Q: Which surface of the target, a DUF86 domain-containing protein, does this nanobody cover?

Target: MKDDLAYIEHIKEAISKILKYTQNLTREGFEENPMVQDAVIRNIEIIGEATKNISSEMTSSYEKIPWKEMAGMRDKLIHDYMGVEIDVVWKTIELDIPDLDKLLKDIET

Starting nanobody: DVQLVESGGGLVQPGGSLRLSCAASESISNLMILAWYRQGPGEQRELVAVIYGSGRAVYADSVKGRFTISRDNAKNMVYLLMSNLRPEDTAVYYCNRYSREPWGQGTQVTVSS

Modelled complex:
């Protein structure tokens, strides 16, 4: 329980960083910026790893949050033998990250 | 941006069934959350059902056991199968990610004898 809120705080921080790092980028600017790409991917990994440590009591209390999808966030970015798919990362930034930001506001940490 | 267009509404008698469809303008296979909402006459819009990337679904208490949400990633479609319909299910039904503006036009479901 106490550990759960610390993990959720880490998730919220990772989300905020992704939004901050990308707020002024176009898709093309993101594709041409490997340092921002690496920073975003690292924060997606943080979201996934922190989610894996959250207790079943917490996940049952907030069943509308996509916990399983969050835990697997990095895995969906890896499509083929070439590593990370940048188009999938961008769609994650554009669509999923804002949705998670909104959903997680209901959990006070 | 992903545009979501609702269809499949109509007039049905109590106890009847309908399947609503939601067509997406882009691939939905990576979207974490897709949902159906409804708004009855003079009411606020309410969440009806959610489907996650894993296929897990969550339902409002008022529709549990009667409605089934599903997704077909290959066709970029989300469905709401409504069974044993009641007059209180009368509403405009909307498909959306997680309450994101703008909303579509919706599709009207009217349950009346």
């Amino acid at each position: 329980m106490k550990d759960d809120l610390a993990y959720i705080e880490h998730i919220k921080e990772a989300i905020s960083k992704i939004l901050k790092y990308t707020q002024n980028l176009t898709r093309e600017g993101f594709e041409e910026n490997p340092m921002v790409q690496d920073a975003v991917i690292r924060n997606i990994e943080i979201i996934g790893e922190a989610t894996k440590n959250i207790s079943s009591e917490m996940t049952s209390s907030y069943e509308k949050i996509p916990w399983k999808e969050m835990a697997g966030m990095r895995d969906k970015l890896i499509h083929d033998y070439m590593g990370v798919e940048i188009d999938v990362v961008w769609k994650t930034i554009e669509l999923d990250i804002p949705d998670l930001d909104k959903l997680l506001k209901d959990i006070e940490t | 941006d992903v545009q979501l267009v609702e269809s499949g509404g109509g007039l049905v008698q109590p106890g009847g069934s309908l399947r609503l469809s939601c067509a997406a303008s882009e691939s939905i296979s990576n979207l974490m959350i897709l949902a159906w909402y409804r708004q009855g006459p003079g009411e606020q819009r309410e969440l009806v059902a959610v489907i996650y990337g894993s296929g897990r679904a969550v339902y409002a208490d008022s529709v549990k056991g009667r409605f089934t949400i599903s997704r077909d990633n290959a066709k970029n479609m989300v469905y709401l199968l409504m069974s044993n319909l009641r007059p209180e299910d009368t509403a405009v039904y909307y498909c959306n990610r997680y309450s994101r503006e703008p909303w579509g036009q919706g599709t009207q479901v009217t349950v009346s004898s």

A: It covers a loop and the start of a helix, from Glu63 to Lys76, plus a helical stretch from Lys91 to Leu103. Hydrophobic side chains lie there among many charged ones. Numbering runs sequentially along each chain, without an antibody scheme, and all mutations are in the nanobody. Structures and effects on binding are computed predictions, plausible guesses rather than measurements.

Q: The first step pairs E26Y and M32N in CDR1. Glu26 forms a salt bridge with target Lys91, while Met32 lies against target Pro66, Glu69, Met73, Asp96 and Leu100. Does binding improve?

A: No, predicted binding is far worse, with no reliable pose. Losing either the charge pair or methionine's greasy reach could be responsible.

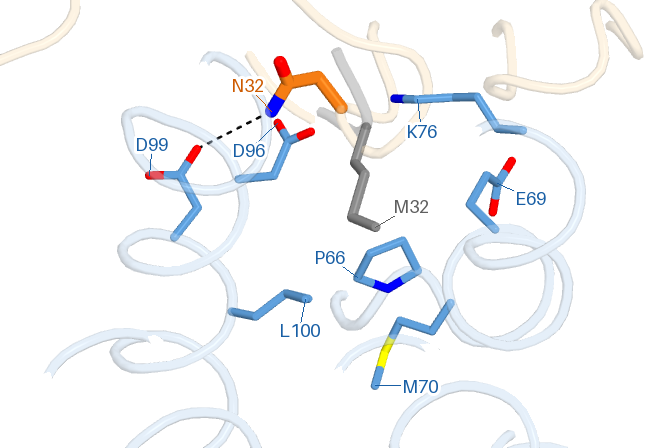
M32N near target Pro66, Glu69 and Leu100, with the old side chain gray, the new one orange and target residues blue. Here and below, any dashes link polar atoms that lie close in one sampled model; only those that persist from model to model count as bonds in the text.

Q: Leu31 touches target Leu95, and Tyr98 in CDR3 touches target Lys102 and Leu103. How does L31R with Y98Q compare with the best design so far?

A: It falls far short in predicted affinity, and its placement is uncertain. Both mutations put polar groups beside leucines, which may be costly.

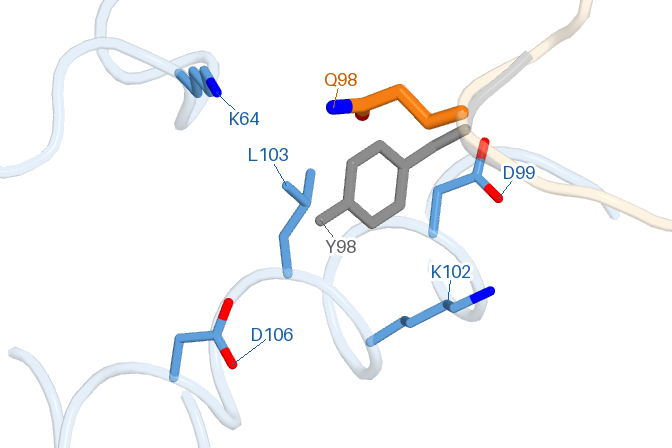
Y98Q overlaid on the earlier pose, near target Lys102 and Leu103.

Q: Val58 in CDR2 rests on target Glu63. Does V58P impair binding?

A: Yes, severely, in the prediction. No clear pose emerges; proline may distort the strand supporting CDR2.

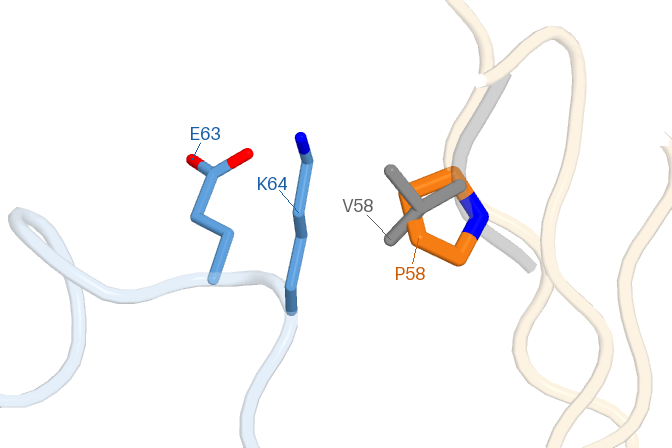
V58P beside target Glu63 and Lys64.

Q: Do L31K and G53L help? Leu31 meets target Leu95, and the backbone of Gly53 in CDR2 hydrogen-bonds to target Glu69.

A: No, modelled binding drops sharply, leaving the geometry unresolved. Lysine may suit the hydrophobic contact poorly, or leucine may crowd the place glycine occupies.

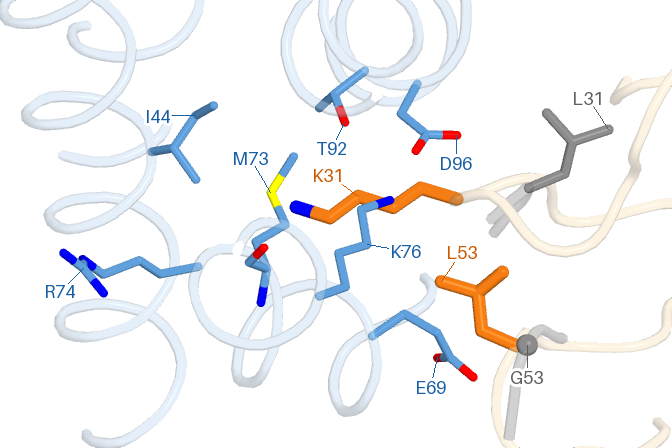
L31K and G53L overlaid on the earlier pose, near target Glu69, Lys76 and Asp96.

Q: Ile33 sits against target Pro66 and Leu103, and Val58 against target Glu63. How does I33Q with V58K fare?

A: It is predicted to trail badly, without a dependable pose. Glutamine may be too polar for that nonpolar patch, though the lysine could also contribute.

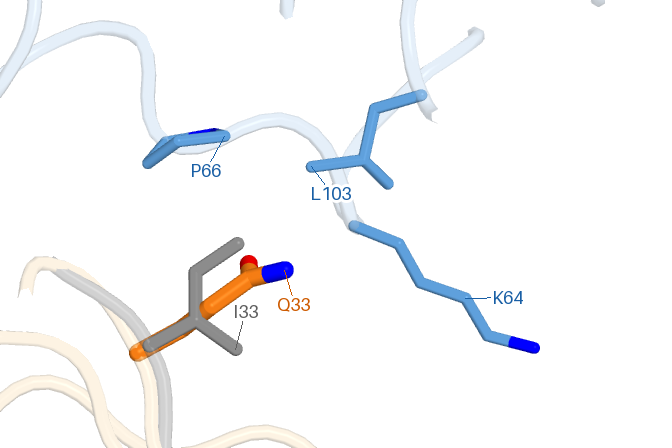
I33Q overlaid on the earlier pose, near target Pro66 and Leu103.

Q: Arg56 in CDR2 hydrogen-bonds to the backbone of target Glu63 and Ile65. Does R56N hurt?

A: Yes, expected binding is much weaker, and the complex is poorly defined. Asparagine is probably too short to reach both backbone groups.

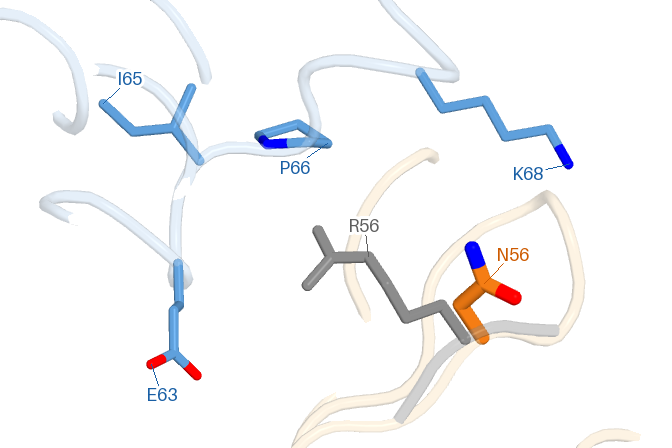
R56N near target Glu63 and Ile65.

Q: Gly53 and Ser54 both hydrogen-bond to target Glu69, and Ser54 also touches target Lys68. Does G53P with S54D bind better?

A: No, it is computed to bind far worse, with no settled position. Proline lacks a backbone NH to donate, and aspartate would likely repel the glutamate. Either could be enough.

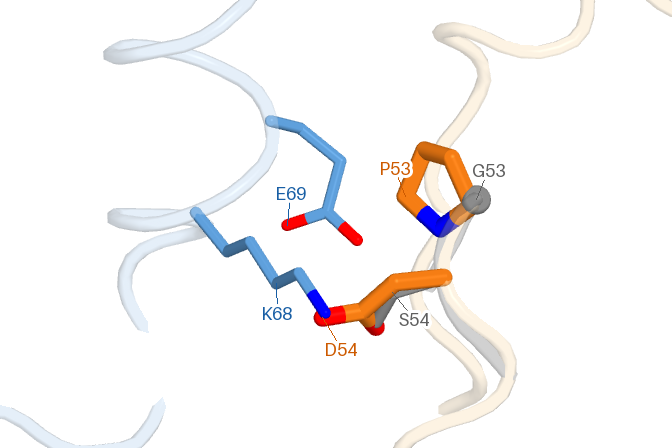
G53P and S54D overlaid on the earlier pose, beside target Lys68 and Glu69.

Q: Where does Y98L alone stand, replacing the ring that lies against target Lys102 and Leu103?

A: Far below the best design so far, by prediction. There is no trustworthy pose to explain why, but being hydrophobic is apparently not sufficient here.

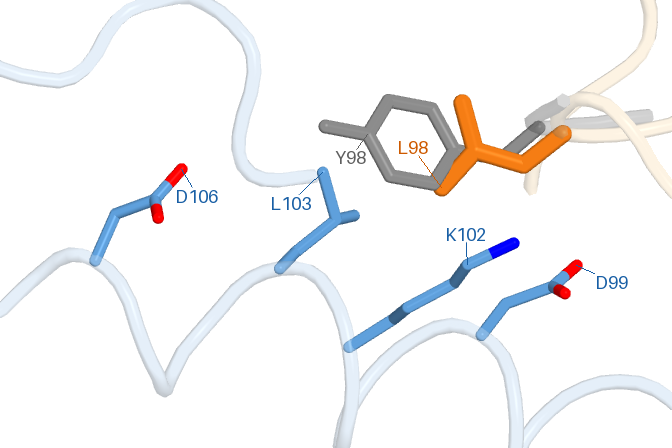
Y98L near target Lys102 and Leu103.

Q: Is L31Y with G53D harmful, given Leu31's contact with target Leu95 and Gly53's bond to target Glu69?

A: Yes, predicted binding is impaired, and the arrangement is uncertain. Aspartate brings negative charge toward the glutamate, while tyrosine may be too bulky; their effects cannot be separated.

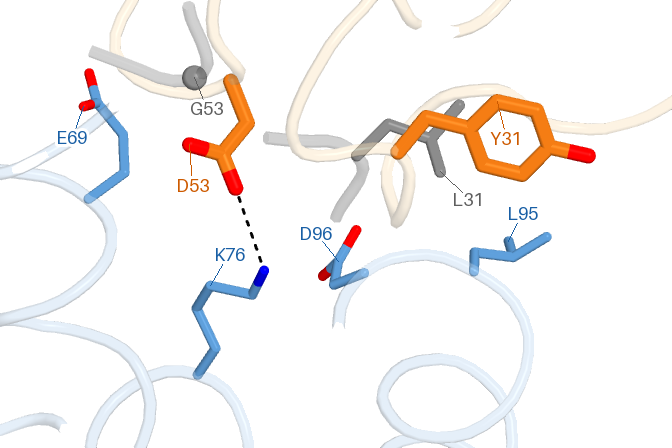
L31Y and G53D near target Glu69 and Leu95.

Q: Ser54 touches target Lys68 and bonds to target Glu69 through both backbone and side chain. Does S54N strengthen binding?

A: No, the prediction is much worse and offers no firm pose. Asparagine can donate hydrogen bonds too, but perhaps not at the short distance that suits serine.

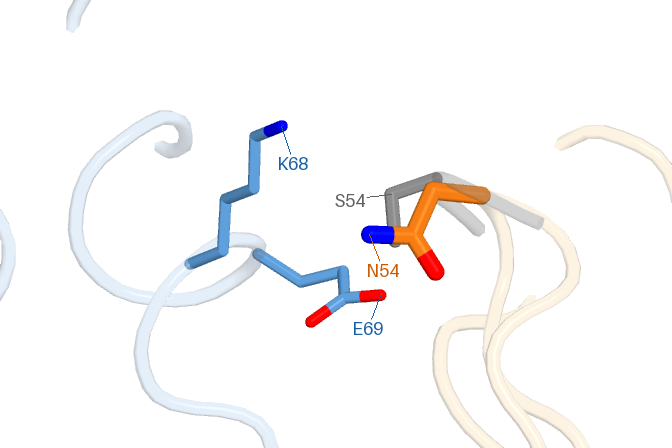
S54N beside target Lys68 and Glu69.

Q: How does M32K with V58H compare? Met32 nestles among target Pro66, Met73 and Leu100, and Val58 touches target Glu63.

A: It falls well short in modelled affinity, with no convincing placement. Burying lysine's charge among those hydrophobic residues is one possible cause.

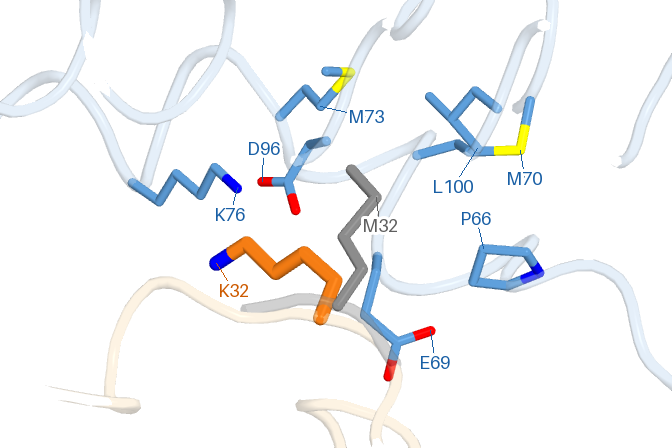
M32K overlaid on the earlier pose, near target Pro66, Met73 and Leu100.

Q: Does V58H by itself, changing that contact with target Glu63, impair binding?

A: No, predicted binding is about the same, so the starting design stays. His58 leans on target Lys64 instead, while nanobody Val2 picks up target Leu95 and nanobody Arg97 packs against target Asp99. This tolerance points to M32K as the main problem in the previous step.

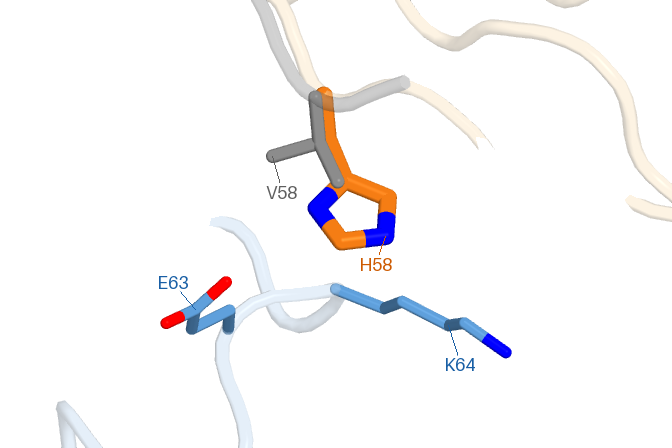
V58H beside target Glu63 and Lys64.

Q: Gly53 bonds to target Glu69 through its backbone. Does G53N improve binding?

A: No, it is predicted to bind worse. Asn53 only grazes target Glu69 and Lys76. Nanobody Ser54 loses its backbone bond to Glu69 and its contact with target Lys68. New contacts, including a salt bridge from nanobody Arg56 to Glu69, apparently do not compensate. The added side chain seems to unsettle a close-fitting turn.

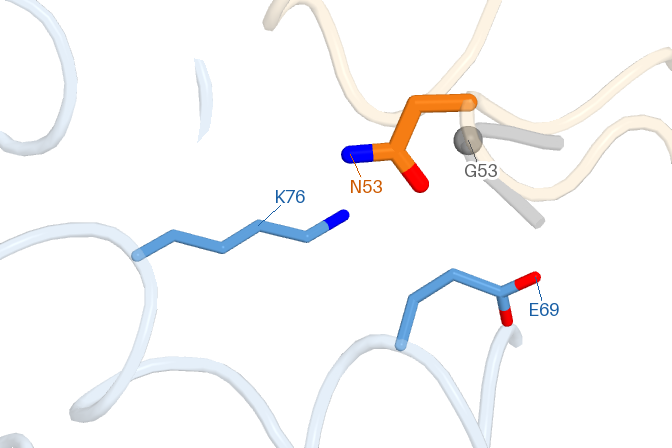
G53N near target Glu69 and Lys76.

Q: Tyr52 in CDR2 lies on target Lys64 and Pro66 and bonds to the Lys64 backbone. Arg97 in CDR3 touches target Leu95, bonds to its backbone and pairs with target Asp99. How does Y52N with R97Y rank?

A: Far lower in expected affinity, with the pose in doubt. It gives up both an aromatic surface and a salt bridge, and either might matter.

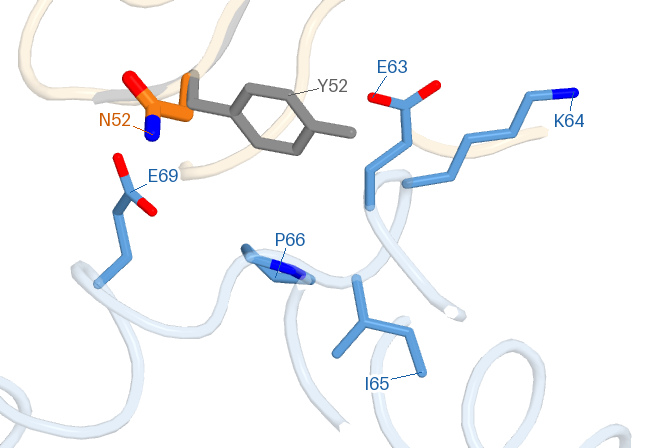
Y52N overlaid on the earlier pose, near target Lys64 and Pro66.

Q: Do Y52P and S54G weaken binding? Tyr52 covers target Lys64 and Pro66, and Ser54 holds target Glu69.

A: Yes, greatly, according to the prediction, which yields no clear pose. The ring and the serine hydroxyl both disappear, and CDR2 may also change shape.

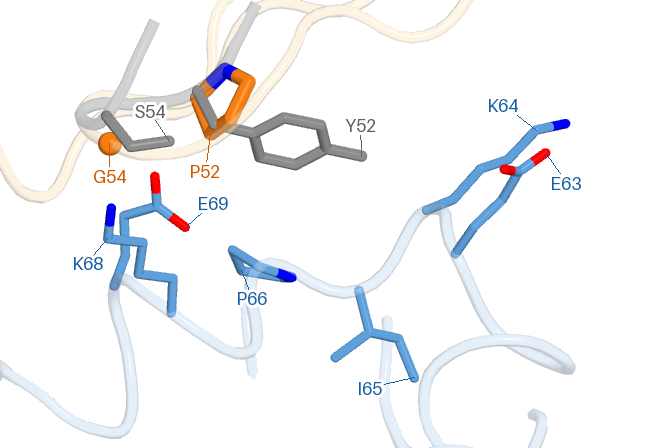
Y52P and S54G overlaid on the earlier pose, near target Lys64, Pro66 and Glu69.

Q: Ile33 contacts target Pro66 and Leu103, while Tyr52 contacts target Lys64 and Pro66 and bonds to the loop's backbone. Do I33L and Y52F give better binding?

A: Yes, predicted binding goes up, and this becomes the best design so far. Phe52 gives up the hydrogen bond but lies along target Lys64, Ile65 and Pro66. Leu33 keeps only Pro66, and nanobody Met32 gains target Met70. The hydrophobic surfaces may fit more snugly, though neither mutation can take the credit alone.

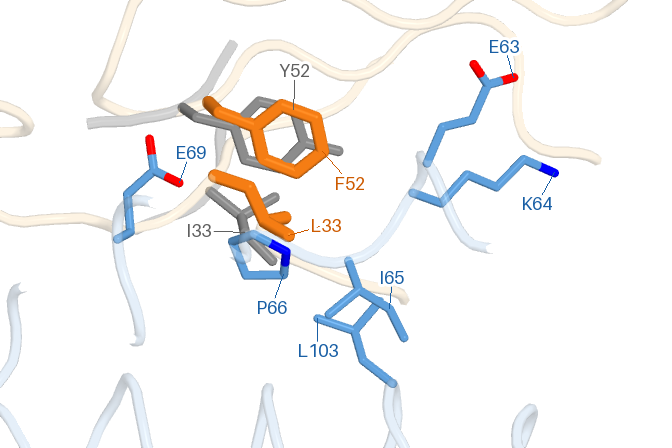
I33L and Y52F near target Lys64, Ile65, Pro66 and Leu103.

Q: Ser99 in CDR3 makes a backbone hydrogen bond to target Lys102. How does S99D compare with that design?

A: It outperforms it in predicted affinity and is carried forward. The nanobody's new Asp99 keeps the backbone bond and adds a salt bridge to Lys102, which probably explains the gain. Nanobody Arg100 also touches target Pro98 and bonds to its backbone.

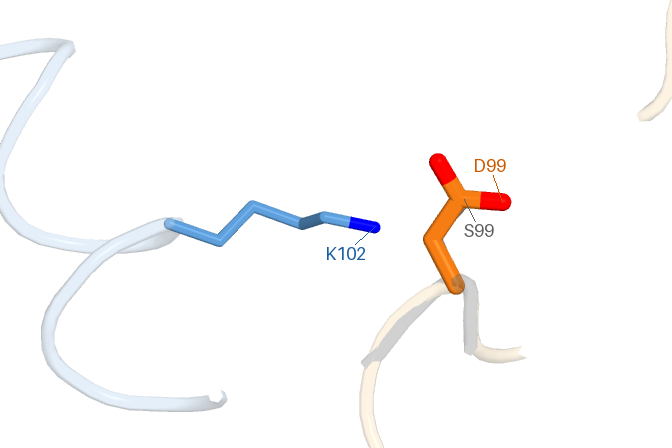
S99D beside target Lys102.

Q: The backbone of Asn30 in CDR1 bonds to target Lys76. Does N30S impair binding?

A: No, modelled binding is roughly unchanged, and the mutation is not kept. Ser30 merely brushes target Lys76 and Asp96, and nanobody Leu31 loses target Leu95. Those contacts may contribute little individually.

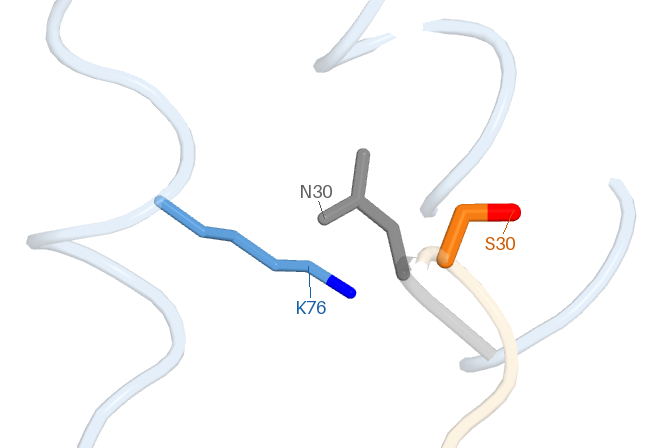
N30S near target Lys76.

Q: Tyr98 rests against target Lys102 and Leu103. Does Y98A make the nanobody bind better?

A: Yes, computed binding improves, and the mutation stays. Ala98 touches target Asp99 and Leu103. Nanobody Leu33 shifts from target Pro66 to Leu103, and nanobody Arg100 gains target Lys102 but loses its bond to target Pro98. Nanobody Arg97 no longer packs on target Leu95. A small residue may let CDR3 settle closer than leucine allows, although Y98L appears only in the starting design, so the comparison is imperfect.

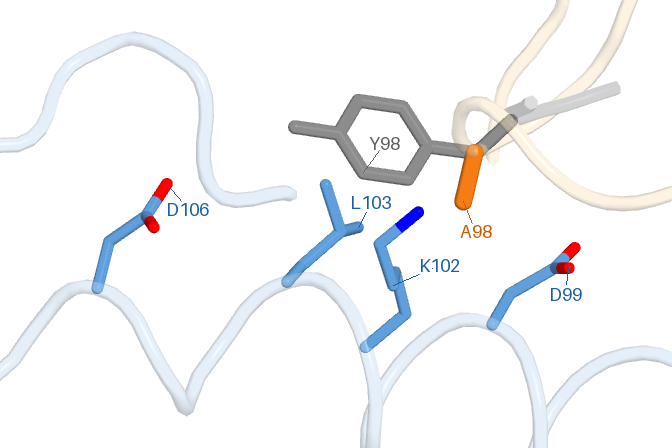
Y98A near target Asp99, Lys102 and Leu103.

Q: Which design is best overall?

A: The one carrying I33L, Y52F, Y98A and S99D. It is predicted to bind far better than the starting nanobody, with a confidently modelled interface.

Final nanobody: DVQLVESGGGLVQPGGSLRLSCAASESISNLMLLAWYRQGPGEQRELVAVIFGSGRAVYADSVKGRFTISRDNAKNMVYLLMSNLRPEDTAVYYCNRADREPWGQGTQVTVSS

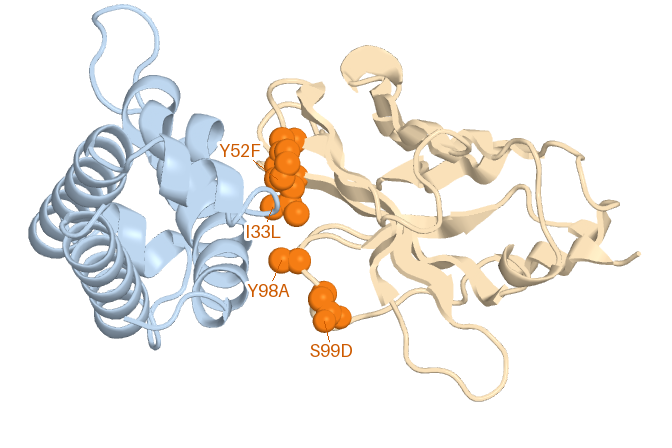
The whole final complex, with the target pale blue, the nanobody pale orange and the mutated side chains as orange spheres.

Q: What does this target want from a binder?

A: The predictions favor a hydrophobic center: nanobody Met32 among target Pro66, Met70, Met73 and Leu100, nanobody Leu33 on target Leu103, and nanobody Phe52 along target Lys64 to Pro66. Around it, they favor nanobody Gly53 and Ser54, small enough to hydrogen-bond closely to target Glu69, and the long Arg56 reaching the target loop's backbone.

In CDR3, they favor alanine at 98 and aspartate at 99, facing target Lys102. Nanobody Arg97 and Arg100 pair with target Asp99, and nanobody Glu26 with target Lys91, though no single mutation tests these bridges.

Serine at nanobody position 30 and histidine at 58 appear tolerated. The predictions argue against larger side chains at 53 and 54, asparagine at 56, proline at 58 and leucine at 98. Polar or charged replacements at 31 to 33 also look risky, though that evidence comes from paired mutations.